Student: The target is a Nudix hydrolase domain-containing protein from Candidatus Magasanikbacteria, possibly just one domain of it: MKTIIAAGPVIIENEKVLLNKEQKDYGITRWLFPGGKKENNETPEETCTREVKEEMGIDIEIIRPLNTIERDDGDIHWILYHFLARRIGEIKPGVDIVEWGWFDIYHLPSDCSPNVITIINEYKNML

The starting nanobody, numbered sequentially, is: QVQLVESGGGLVQAGGSLRLSCAASGRTSSIAEMGWFRQAPGKEREFVAAIILRKGTTYYADSVKGRFTISRDNAKNTVYLQMNSLKPEDTAVYYCAASTLVLLSTKPEFYDYWGQGTQVTVSS

Tutor: Every structure and binding effect here comes from computation rather than measurement.

Student: What happens with arginine in place of Leu101, a CDR3 residue that rests against the target's Ile12?

Tutor: The modelled interaction gets much weaker, and no reliable pose emerges. A charged side chain probably suits this nonpolar contact poorly. The starting design remains the incumbent, our best so far.

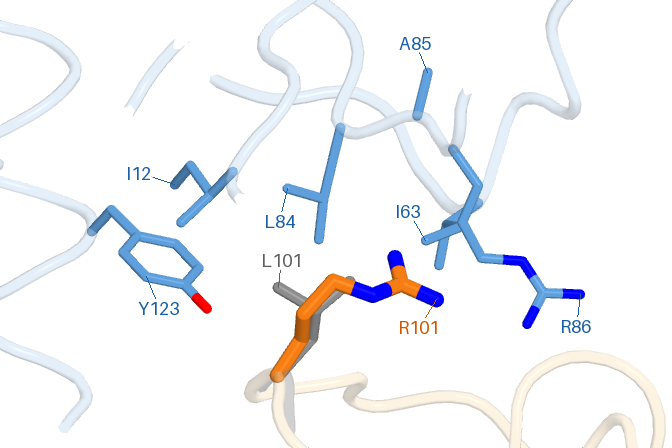
Arginine replacing Leu101, overlaid on the incumbent's pose near Ile12, with the old side chain gray, the new one orange and target residues blue. These views use one predicted model apiece and draw its polar contacts as dashes; the text goes by what most predictions agree on, which may be fewer bonds.

Student: Take isoleucine in place of Leu104 with tryptophan in place of Asp112, both in CDR3. The leucine touches the target's Arg64 and Met126, and the aspartate forms a salt bridge with its Arg86.

Tutor: That pair leaves the modelled interaction far weaker, without a trustworthy pose. Isoleucine branches closer to the backbone and tryptophan cannot form the salt bridge, so either could be responsible.

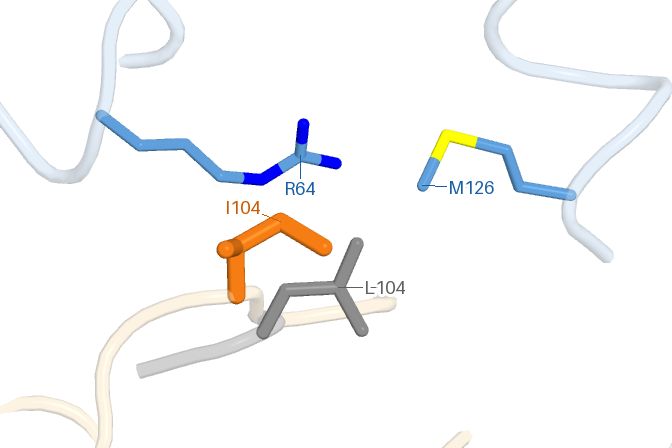
Isoleucine replacing Leu104, overlaid on the incumbent's pose near Arg64 and Met126.

Student: What about arginine in place of Glu109 in CDR3, whose backbone hydrogen-bonds to the target's Arg86?

Tutor: The modelled interaction gets stronger, making this the incumbent. Arg109 keeps the backbone bond and forms a salt bridge with the target's Glu61, which the binder's Phe110 now touches too. Pairing with that acid apparently outweighs having a positive charge near Arg86.

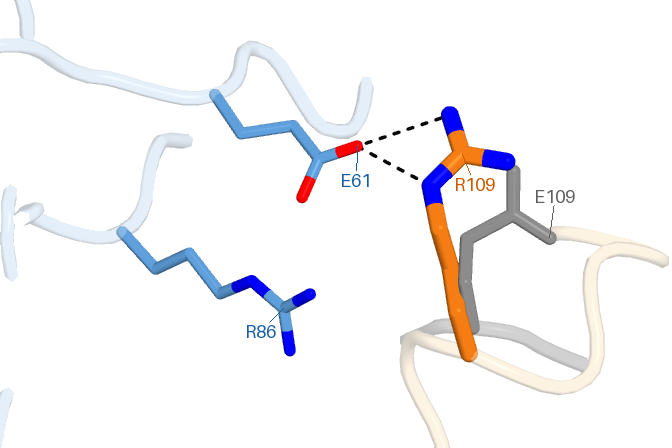
Arginine replacing Glu109, with the target's Glu61 and Arg86.

Student: Next is arginine in place of Lys55 in CDR2, with alanine in place of Pro108 in CDR3. The lysine hydrogen-bonds to the target's Asn125 backbone and touches Met126; the proline has no lasting contact.

Tutor: The modelled interaction is essentially unchanged, so the incumbent stays. Arg55 does the lysine's jobs and also reaches the target's Leu127, while Ala108 makes no steady contact. The two positive side chains seem interchangeable here.

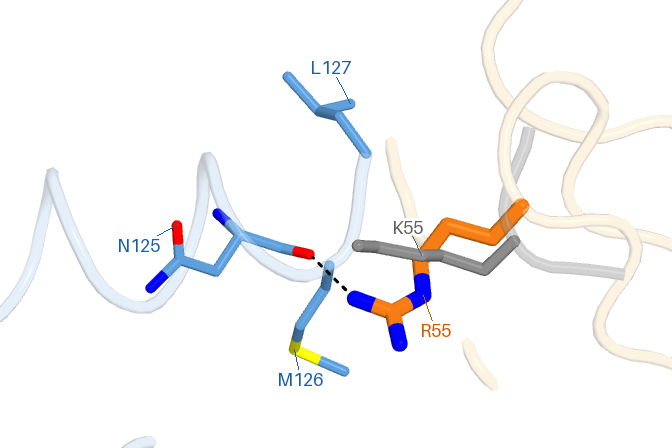
Arginine replacing Lys55, with the target's Asn125, Met126 and Leu127.

Student: And isoleucine in place of Leu101, the neighbour of the target's Ile12?

Tutor: This weakens the modelled interaction. Ile101 lies against the target's Leu84 instead of Ile12. The two isomers are similarly hydrophobic, so shape probably matters here too.

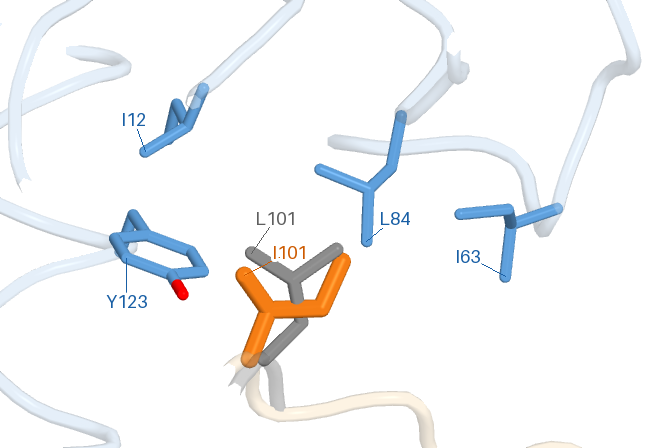
Isoleucine replacing Leu101, near the target's Ile12 and Leu84.

Student: Suppose arginine in place of Lys55, beside the target's Asn125 and Met126, comes with serine in place of Lys107, a CDR3 residue with no regular contact.

Tutor: The modelled interaction holds about level, and neither mutation is kept. Arg55 reproduces the lysine's contacts and Ser107 adds none, which fits the lack of change.

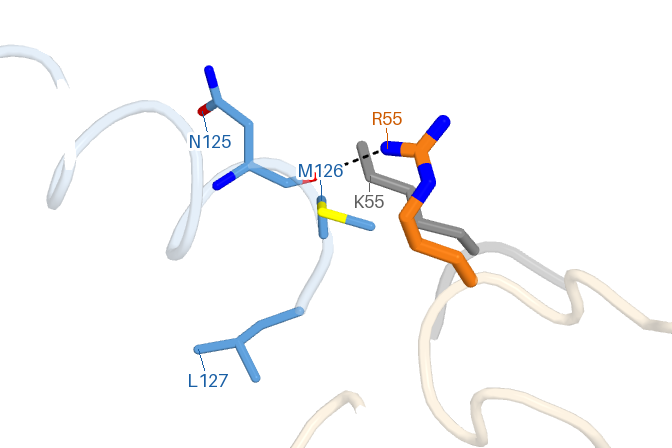
Arginine replacing Lys55, near the target's Asn125, Met126 and Leu127.

Student: How about arginine in place of Lys55 together with tyrosine in place of Phe110? That CDR3 ring sits against the target's Glu61, Ile63 and Arg86.

Tutor: Here the modelled interaction gets weaker. Arg55 keeps the lysine's contacts and Tyr110 hydrogen-bonds to the target's Ile62 backbone, but the binder's Arg109 stops packing against Glu61. Arg55 looks harmless in earlier variants, so I suspect the added hydroxyl, though it isn't tested alone.

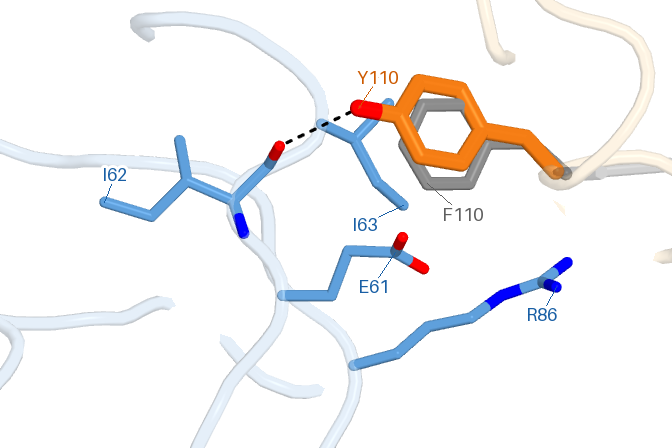
Tyrosine replacing Phe110, with the target's Glu61, Ile62, Ile63 and Arg86.

Student: What if that ring gives way to something smaller, valine in place of Phe110?

Tutor: The result is a weaker modelled interaction. Val110 still touches the target's Ile63 but no longer packs against Glu61 or Arg86. New polar links to Arg86, from its backbone and the binder's Ser99 and Asp112, seem not to make up for the ring's broad surface.

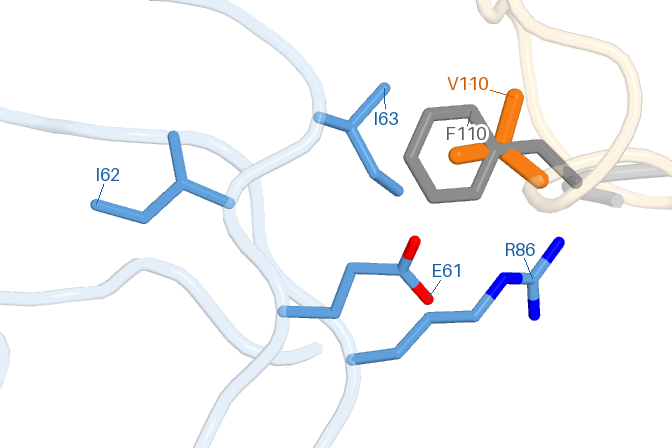
Valine replacing Phe110, with the target's Glu61, Ile63 and Arg86.

Student: Consider methionine in place of Val102 in CDR3. The valine makes backbone hydrogen bonds with the target's Arg64 and Tyr123, and nestles against Tyr123 and Met126.

Tutor: The modelled interaction weakens, although Met102 keeps all those contacts. They don't explain the loss; perhaps a flexible, unbranched chain costs more to hold still.

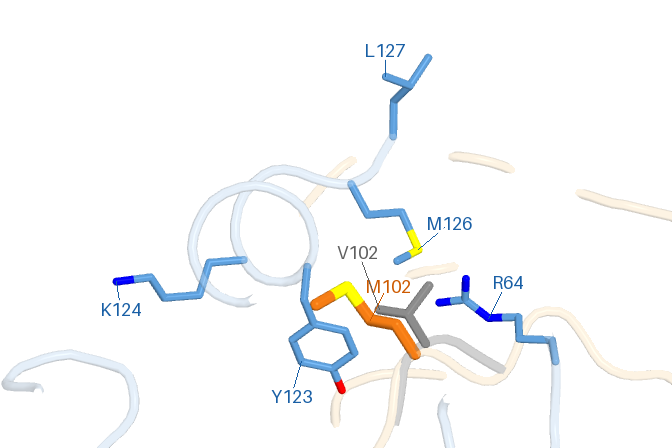
Methionine replacing Val102, near the target's Arg64, Tyr123 and Met126.

Student: Now phenylalanine in place of Leu101, with leucine in place of Phe110. The first position meets the target's Ile12, the second its Glu61, Ile63 and Arg86.

Tutor: The modelled interaction becomes much weaker, with no dependable pose. The swap might crowd one site and underfill the other, but the effects can't be separated.

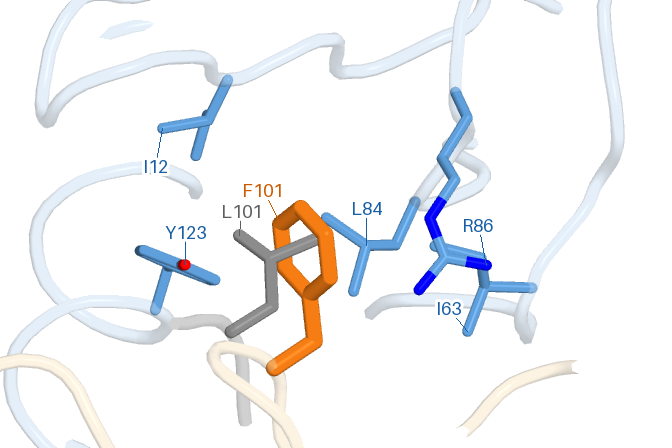
Phenylalanine replacing Leu101, near the target's Ile12, Leu84 and Arg86.

Student: What of valine in place of Ala32 in CDR1, plus arginine in place of Lys55? The alanine only grazes the target's Leu127, while the lysine contacts Asn125 and Met126.

Tutor: Together they make the modelled interaction stronger, and this becomes the incumbent. Val32 settles against Leu127, and Arg55 adds packing and a backbone hydrogen bond there. Since Arg55 brings no gain in earlier pairings, valine's extra nonpolar bulk plausibly matters, though the two may cooperate.

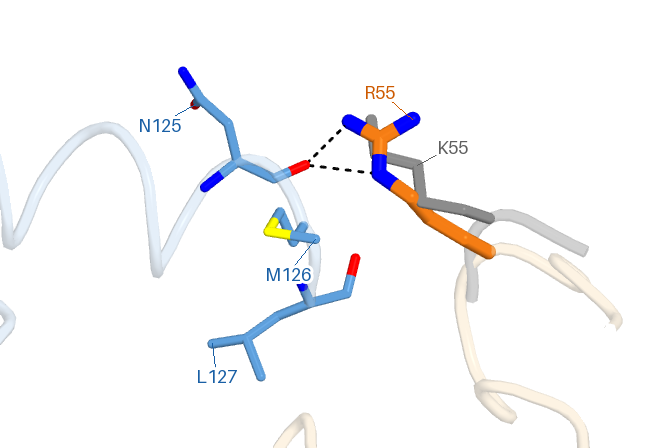
Arginine replacing Lys55, beside the target's Asn125, Met126 and Leu127.

Student: Then lysine in place of Leu104, which touches the target's Arg64 and Met126, and leucine in place of Phe110, which touches its Glu61 and Ile63?

Tutor: A weaker modelled interaction follows. Lys104 loses Met126 and brings a positive charge close to Arg64. Leu110 keeps the ring's partners, but the binder's Arg109 loses its backbone bond to Arg86. Repulsion is a plausible cause, though either mutation could contribute.

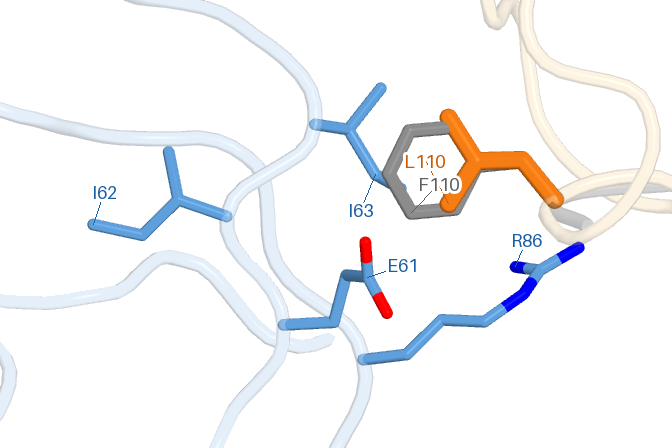
Leucine replacing Phe110, near the target's Glu61, Ile63 and Arg86.

Student: How does phenylalanine fare in place of both Arg55 and Leu101? The arginine hydrogen-bonds to the backbone of the target's Asn125 and Leu127 and packs against Met126 and Leu127; the leucine meets Ile12.

Tutor: The modelled interaction gets far weaker. Phe55 retains only packing with Leu127, and Phe101 touches Arg86 instead of Ile12. The binder's Val102 also loses both backbone bonds, suggesting that one or both rings unseat CDR3.

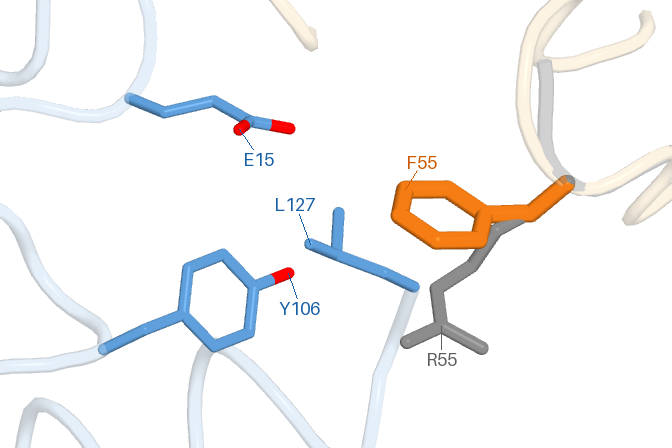
Phenylalanine replacing Arg55, with the old binder overlaid on the new pose, near the target's Glu15, Tyr106 and Leu127.

Student: Take valine in place of Ile52 in CDR2, with leucine in place of Val102. Ile52 just brushes the target's Met126 and Leu127. Val102 has its backbone bonds to Arg64 and Tyr123 and touches Tyr123, Met126 and Leu127.

Tutor: The modelled interaction strengthens, and both mutations enter the incumbent. Val52 now sits against Leu127. Leu102 keeps the valine's contacts except Leu127, while the binder's Leu104 lets go of Met126. The nonpolar side chains may simply fit together better.

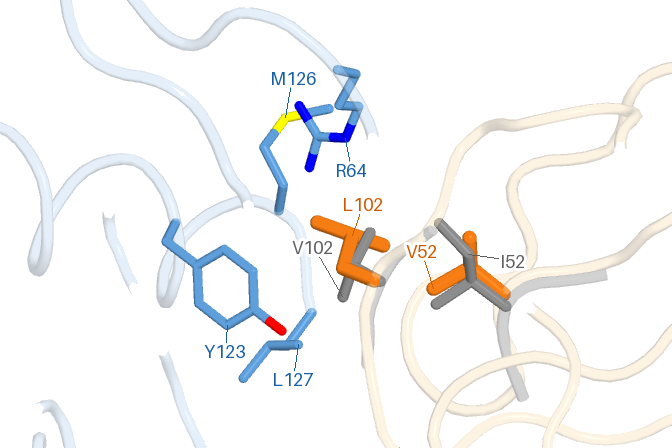
Leucine replacing Val102 and valine replacing Ile52, with the target's Arg64, Tyr123, Met126 and Leu127.

Student: What about methionine in place of Leu102, with its backbone bonds and its packing against the target's Tyr123 and Met126?

Tutor: That makes the modelled interaction much weaker. Met102 preserves those contacts and adds Leu127, so they offer no explanation. Methionine now trails both branched residues, consistent with a cost of flexibility.

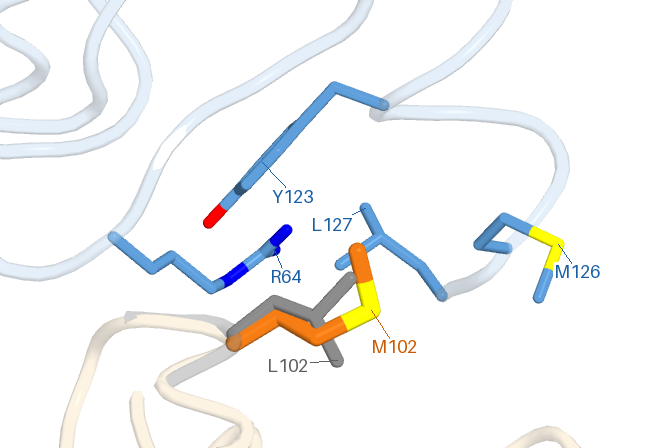
Methionine replacing Leu102, with the target's Arg64, Tyr123, Met126 and Leu127.

Student: And valine in place of Leu102, at that same site, with Val52 retained?

Tutor: The modelled interaction gets weaker, even though Val102 keeps the contacts and regains the target's Leu127. Leucine therefore contributes in its own right alongside Val52, perhaps by filling the space beside Tyr123 and Met126 more snugly.

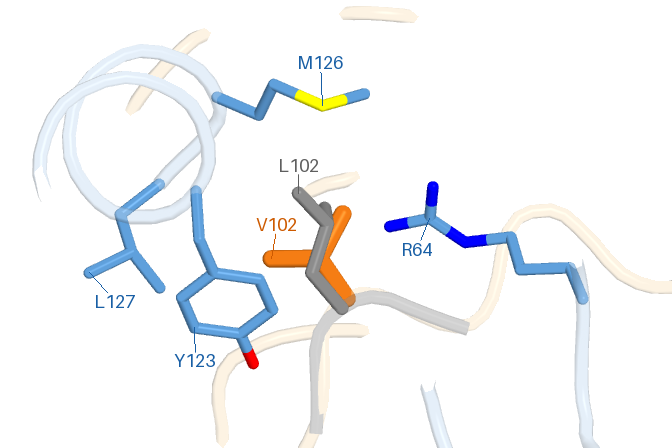
Valine replacing Leu102, with the target's Arg64, Tyr123, Met126 and Leu127.

Student: Which design comes out best overall?

Tutor: The one carrying Val32, Val52, Arg55, Leu102 and Arg109. Its predicted interface is confident, and its modelled interaction is much stronger than the starting design's: QVQLVESGGGLVQAGGSLRLSCAASGRTSSIVEMGWFRQAPGKEREFVAAIVLRRGTTYYADSVKGRFTISRDNAKNTVYLQMNSLKPEDTAVYYCAASTLLLLSTKPRFYDYWGQGTQVTVSS

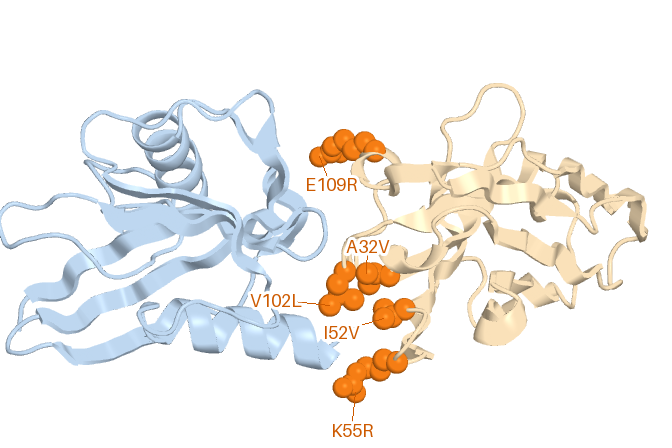
The whole final complex, with the target pale blue, the binder pale orange and side chains that differ from the start as orange spheres.

Student: So what does this target want from a binder?

Tutor: The predictions favor a nonpolar CDR3 stretch anchored by backbone hydrogen bonds. Leu101 meets the target's Ile12, Leu102 its Tyr123 and Met126, Leu103 its Ile63, and Leu104 its Arg64, although position 103 is never varied. Beside the target's Glu61, they favor a positive side chain at 109 and phenylalanine at 110. Around its Asn125 and Leu127, the best design has valines at 32 and 52 and a long hydrogen-bond donor at 55, each introduced alongside another mutation.

They disfavor arginine or isoleucine at 101, methionine at 102 and valine at 110. With less certainty, because the mutations come in pairs, avoid phenylalanine at 55 or 101, isoleucine or lysine at 104, tyrosine or leucine at 110, and tryptophan at 112.